# Designing a minibinder for Alicyclobacillus uroporphyrin-III methyltransferase

Target, uroporphyrin-III methyltransferase (possibly a single domain): MTISIKRIYTPIDKTDGFRVLVDRLWPRGISKDNARLDMWAKELAPSTELRTWFHANTNEFAQFRERYRAELLSSEEARETMHQLERMAAAGPVTLLYSSRFEPENNASVLAELIQEKTFEPPCDDV

Starting binder: QQESSEEFAERYRAAARELWDQYFEEYRESGGEDDEYYSSEASSENHRAYARQVQEAWERLLAQ

All structures and outcomes here were computed from models of the interface, and none was measured.

## The helices facing the target's Met88 and Trp26

The first mutant was A9L/V54I. Binder Ala9 rested against target Met88, while Val54 only grazed target Met39. It underperformed the starting design in silico. Leu9 merely brushed the target's Met88 and Gly92, Ile54 added little, and binder His47 and Tyr50 lost contacts with target Trp40. The extra bulk may have disturbed the seating of the helices.

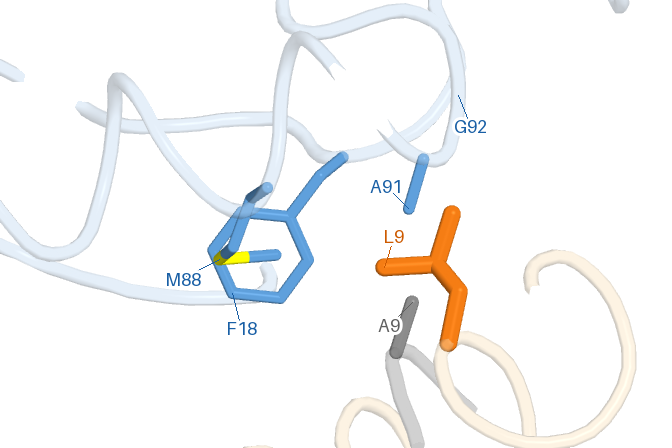
A9L near target Phe18, Met88, Ala91 and Gly92, with the old side chain gray, the new one orange and target residues blue. Each close-up shows one of several predicted models, with close polar atoms joined by dashes; the description keeps to bonds found in a majority of the models.

L62F replaced a leucine that scarcely reached target Arg87. This mutant ranked worse. Phe62 did lie against Arg87, but binder Arg13 lost its hydrogen bond to the backbone of target Gly17, and binder Tyr50 no longer leaned on target Trp40. A gain at the edge apparently did not cover these losses.

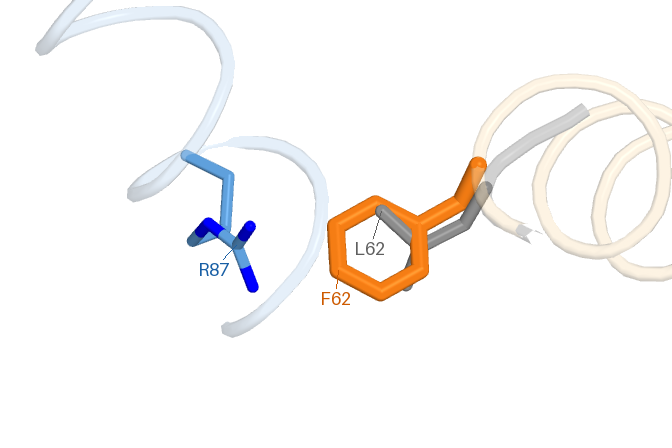
L62F beside target Arg87.

F24Y/V54F changed Phe24, which sat against target Trp26 and Lys32, and the lightly engaged Val54. The pair was predicted to be deleterious. Phe54 settled onto target Met39, while Tyr24 kept Lys32 but lost Trp26. Either replacement could have been responsible, though both mutants enlarging position 54 had now fallen short.

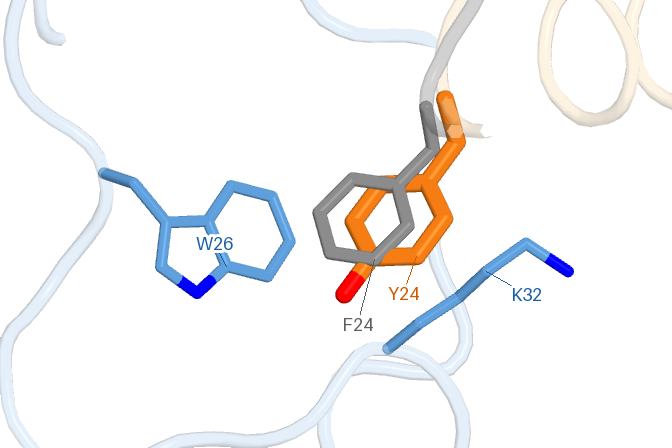
F24Y with target Trp26 and Lys32.

W58F shrank a tryptophan that covered the target's Gln84, Arg87 and Met88. It outperformed the starting design in silico and became the running best. Phe58 kept Gln84 and Arg87 and traded Met88 for His83, while binder Tyr12 drew against Gln84 and binder Trp20 against target Asp38. The smaller ring probably let the binder sit more snugly on this target helix.

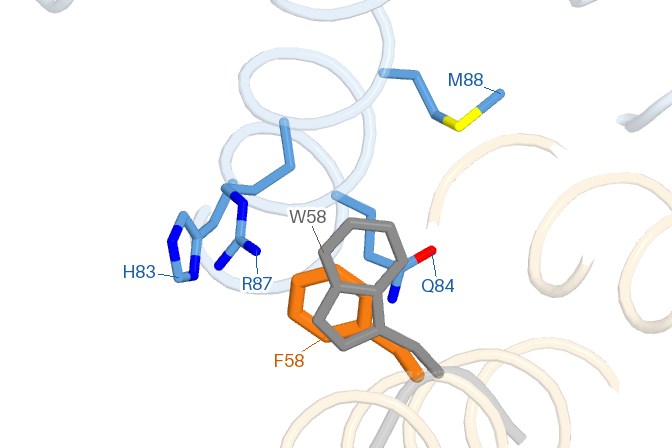
W58F among target His83, Gln84, Arg87 and Met88.

Y12F/W20F trimmed two more aromatics. Tyr12 had touched the target's Phe18, Met39, Gln84 and Met88, with a hydrogen bond to Gln84. Trp20 had touched the target's Trp26, Lys32, Leu37, Asp38 and Trp40, with a hydrogen bond to the Leu37 backbone. The mutant was expected to be a stronger binder, and both replacements were carried forward.

Both hydrogen bonds disappeared, but the phenylalanines kept all the packing except that with Asp38, and binder Tyr23 gained a hydrogen bond to target Lys42. These largely hydrophobic sites may prefer rings with no polar group to bury, although neither replacement was tested alone.

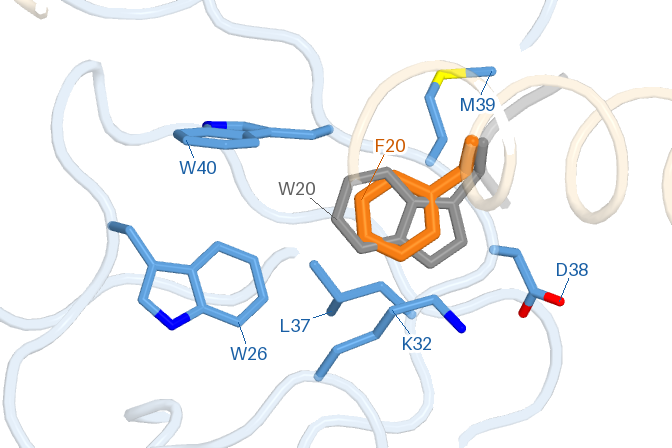
W20F with target Trp26, Lys32, Leu37, Asp38, Met39 and Trp40.

## Around the target's Trp40 and Glu43

F8Y/Y27W/A51Q altered Phe8, in faint contact with target Arg87; Tyr27, against target Trp26 and Trp40; and Ala51, just within reach of target Glu43. It was predicted to be neutral and was not kept. Tyr8 leaned on Arg87, and Trp27 retained the same partners. Gln51 met the target's Glu43 and Glu77, hydrogen bonding to the Glu77 backbone and to Glu80. Such polar bonds may only have repaid the cost of displacing water.

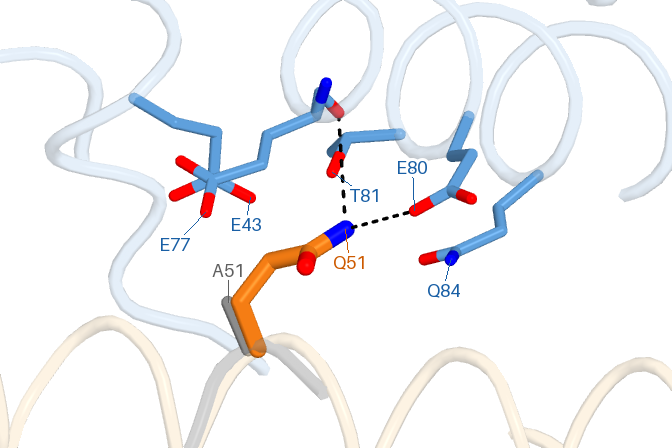
A51Q near target Glu43, Glu77, Glu80, Thr81 and Gln84.

Next came Y23I/F24D/Y50F. Tyr23 had rested on target Trp40 and bonded to Lys42, Phe24 had covered the target's Trp26, Lys32 and Trp40, and Tyr50 had hydrogen bonded to the Trp40 backbone. The mutant ranked far worse than the running best. No reliable binding arrangement emerged, so its contacts could not be read. Removing two rings and the Tyr50 hydroxyl, while putting a charge beside tryptophans, plausibly undermined the whole patch.

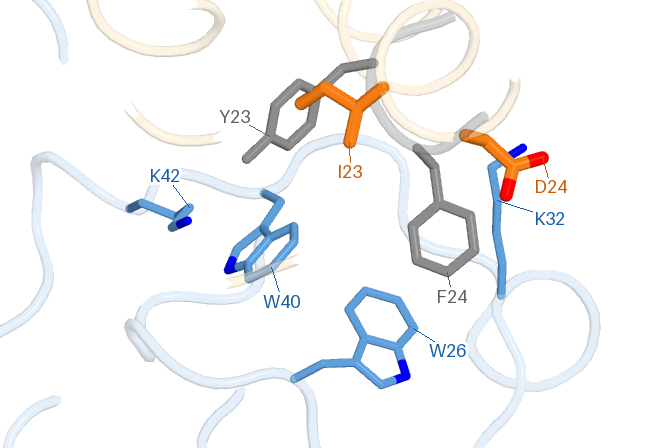
F24D and Y23I with target Trp26, Lys32, Trp40 and Lys42.

F12Y/F20M/Y50K changed Phe12, nestled among the target's Phe18, Met39, Gln84 and Met88; Phe20, against its Trp26, Lys32, Leu37 and Trp40; and Tyr50, bonded to its Trp40 backbone. A much weaker binder was predicted. The binder shifted position. Tyr12 kept its neighbours, but Met20 lost Trp26 and Lys32 while picking up Met39, and Lys50 found no lasting partner. The changes at 20 and 50 seemed the likelier causes, since flexible chains poorly reproduce a ring's shape.

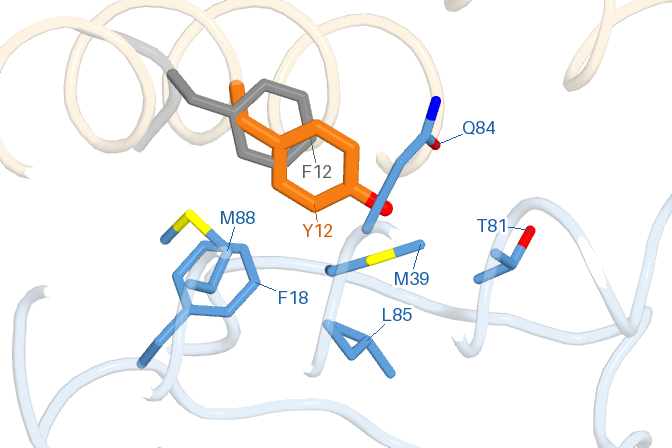
F12Y with target Phe18, Met39, Thr81, Gln84, Leu85 and Met88.

F12Y/D21S/Y50F revisited Phe12 and Tyr50, with those same contacts, and replaced Asp21, which formed a salt bridge with target Lys32. It underperformed by a wide margin in silico. Tyr12 held only the target's Phe18 and Met88, Ser21 offered Lys32 an uncharged hydrogen bond, and Phe50 made no stable contact. Every mutant lacking Tyr50 had fared very poorly, which suggested that its hydroxyl mattered, although other replacements always came along.

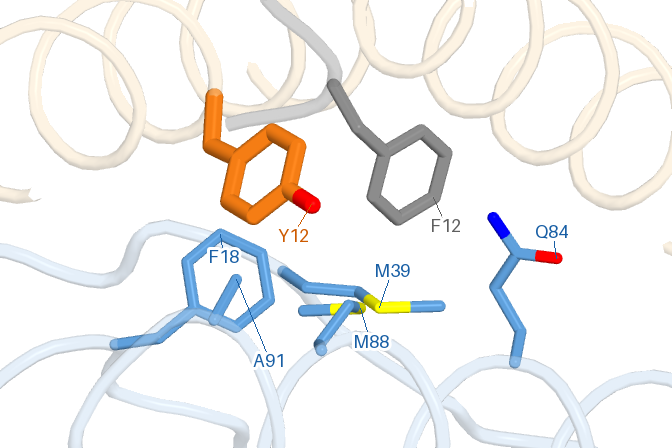
F12Y with target Phe18, Met39, Gln84, Met88 and Ala91.

## The binder's loop and its neighbouring helices

In E6A/F24Y/E33R, Glu6 had only skimmed target Ala91, Phe24 had lain against the target's Trp26, Lys32 and Trp40, and Glu33 in the loop had no regular partner. This mutant ranked better, and all three replacements entered the running best.

Neither Ala6 nor Arg33 engaged the target, and Tyr24 kept Trp26 and Lys32 but not Trp40. The binder's loop, however, gained hydrogen bonds to target Arg24 through Ser39 and the backbones of Asp35 and Glu36. Arg33 might have rearranged this acidic loop, but nothing isolated its effect. F24Y had also appeared in a poorer mutant, so its own value remained unclear.

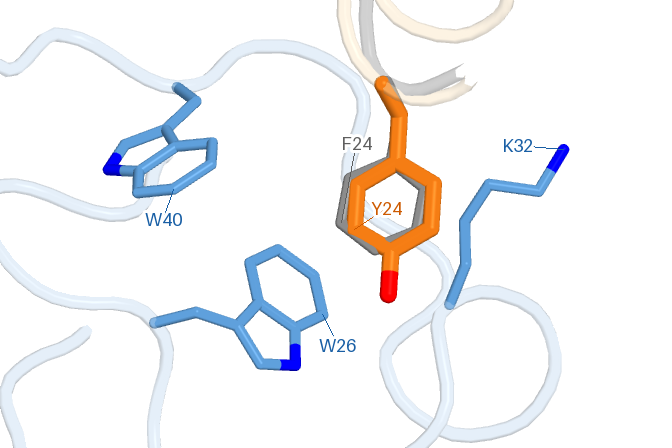
F24Y with target Trp26, Lys32 and Trp40.

D21M/H47W/F58L replaced Asp21, paired with target Lys32; His47, hydrogen bonded to the target's Lys42 backbone and Glu43; and Phe58, against its His83, Gln84 and Arg87. The combination was predicted to be strongly deleterious. The binder moved, Met21 touched Lys32 without a charge to pair with it, Trp47 met the target's Arg24 and Glu43 without the old hydrogen bonds, and Leu58 only grazed Gln84. Greasy contacts probably could not substitute for matched polar ones, and leucine may have been too small at 58.

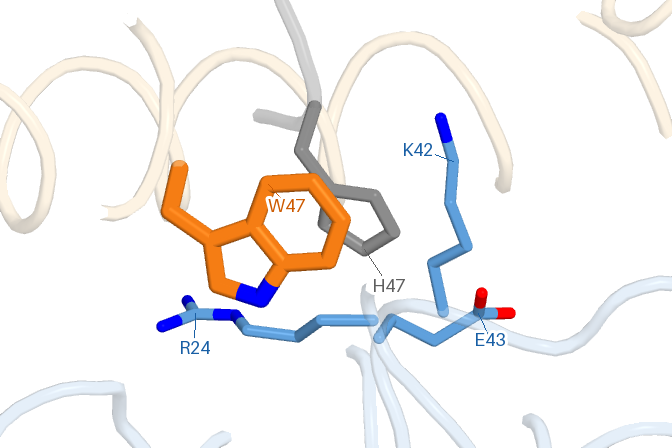
H47W near target Arg24, Lys42 and Glu43, with the old binder laid onto the new pose.

## Beside the target's Glu77 and Met88

A51I enlarged an alanine that sat against target Glu77. The result was expected to be a weaker binder. Ile51 touched the target's Glu43 as well as Glu77, but binder Phe12 lost target Met39 and Gln84, and binder Arg13 lost its bond to target Gly17. A branched hydrophobe probably suited this acidic spot poorly, whereas the polar Gln51 had been tolerated in an earlier combination.

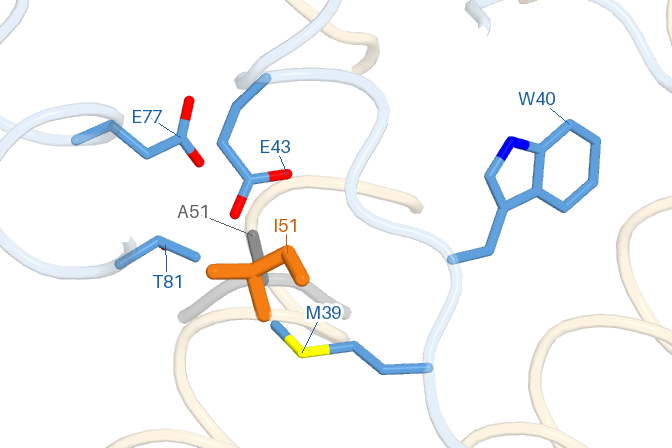
A51I near target Met39, Trp40, Glu43, Glu77 and Thr81.

A9M/Y27F changed Ala9, against target Met88, and Tyr27, against target Trp26 and Trp40. It ranked below the running best. Met9 reached the target's Phe18, Met88 and Ala91, and Phe27 kept both tryptophans. Yet binder Phe12 again lost Met39 and Gln84, and binder Asp35 let go of target Arg24. As with Leu9, a larger residue here may have unsettled the helix.

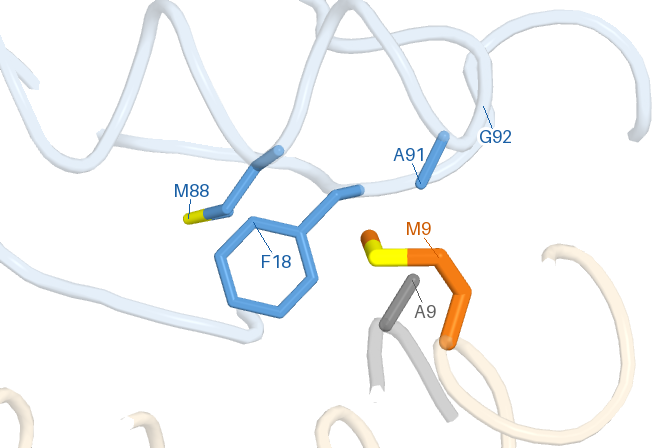
A9M near target Phe18, Met88, Ala91 and Gly92.

E26A/Y27F/A51I combined a replacement at Glu26, which had no persistent target contact, with others at Tyr27, on the two target tryptophans, and Ala51, on target Glu77. It underperformed in silico. Ala26 stayed unengaged, Phe27 kept only Trp40, and Ile51 traded Glu77 for target Glu43. Binder Phe12 suffered the same losses as with A51I alone, so that replacement may have been enough to explain the result.

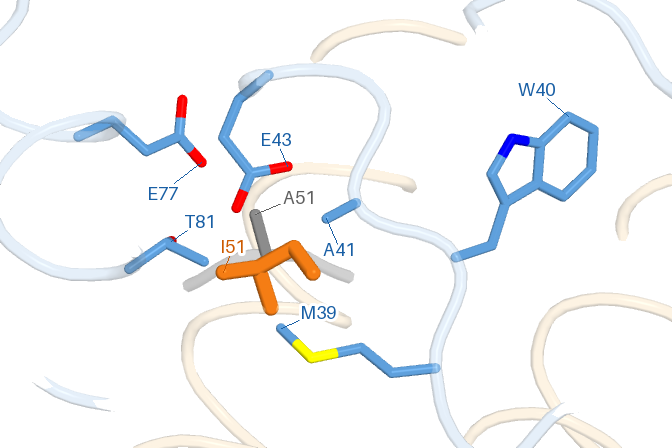
A51I with target Met39, Trp40, Ala41, Glu43, Glu77 and Thr81.

Q55A removed a glutamine that lay along target Glu80 and hydrogen bonded to target Gln84. The ranking hardly moved, and Gln55 was retained. Ala55 only brushed those residues, while binder Glu59 no longer sat close to the like-charged Glu80. Either the bond was worth little or reduced repulsion offset its loss.

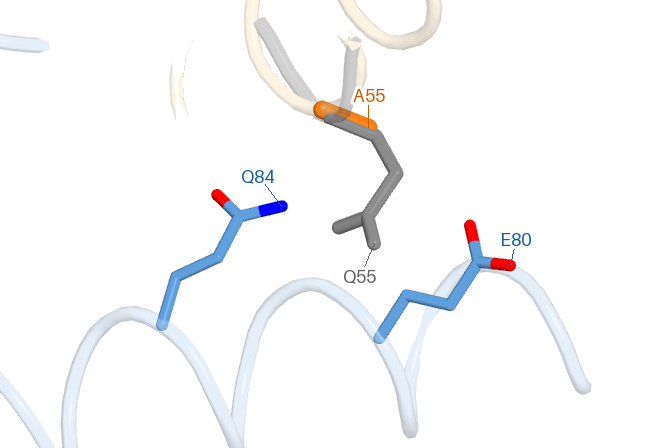
Q55A beside target Glu80 and Gln84.

Y27F/E45R/A51I again changed Tyr27, on target Trp26 and Trp40, and Ala51, on target Glu77, this time with the unengaged Glu45. It was predicted to be deleterious. Arg45 found no partner, Phe27 held only Trp40, and Ile51 moved to target Glu43. Binder Phe12 once more lost target Met39 and Gln84, and binder Ala9 lost target Met88, consistent with Ile51 disturbing the fit further along the interface.

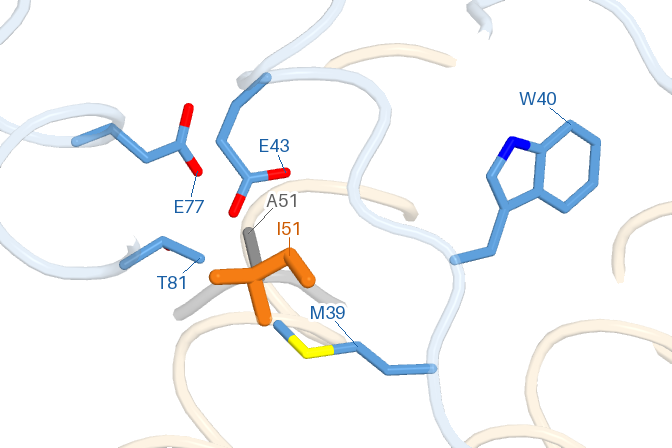
A51I with target Met39, Trp40, Glu43, Glu77 and Thr81.

## What the target wants from a binder

The best design carried E6A/Y12F/W20F/F24Y/E33R/W58F. It ranked far better than the start, and its interface was modelled with confidence.

Final binder: QQESSAEFAERFRAAARELFDQYYEEYRESGGRDDEYYSSEASSENHRAYARQVQEAFERLLAQ

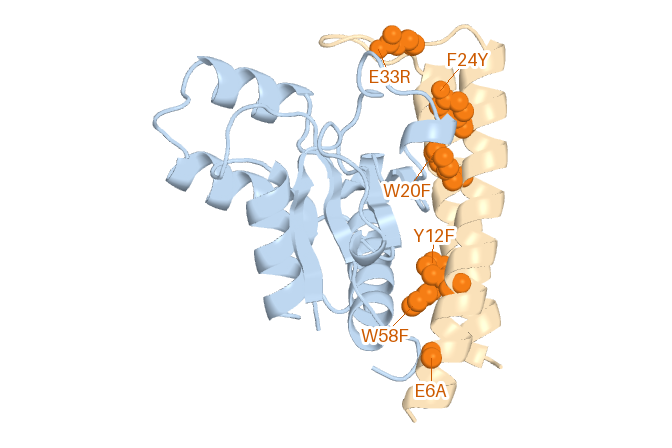
The final complex, with the target pale blue, the binder pale orange and side chains that differ from the start as orange spheres.

The predictions favored well-fitting rings over sheer bulk: binder Phe12 by the target's Phe18, Met39 and Met88, Phe20 by its Trp26, Leu37 and Trp40, and Phe58 along its His83, Gln84 and Arg87. Only the last was established by a single replacement. Aromatics at binder positions 23, 24 and 27 completed the cover over the target's tryptophans.

Around this core, the favored designs kept matched polar partners. Binder Arg13 and Arg17 paired with target Asp38, binder Asp21 with target Lys32, and binder His47 and Tyr50 with the target backbone at Lys42 and Trp40. The binder's loop hydrogen bonded to target Arg24, and its Asp34 and Glu36 paired with target Lys42 and Arg51.

The predictions argued against isoleucine at binder position 51 and phenylalanine at 62. With less certainty, because the replacements came in groups, they also disfavored enlarging Ala9 or Val54, removing the core rings, and giving up Asp21, His47 or the hydroxyls of Tyr27 and Tyr50. Added contacts at the rim were often accompanied by losses in the core, so the models favored preserving that central fit.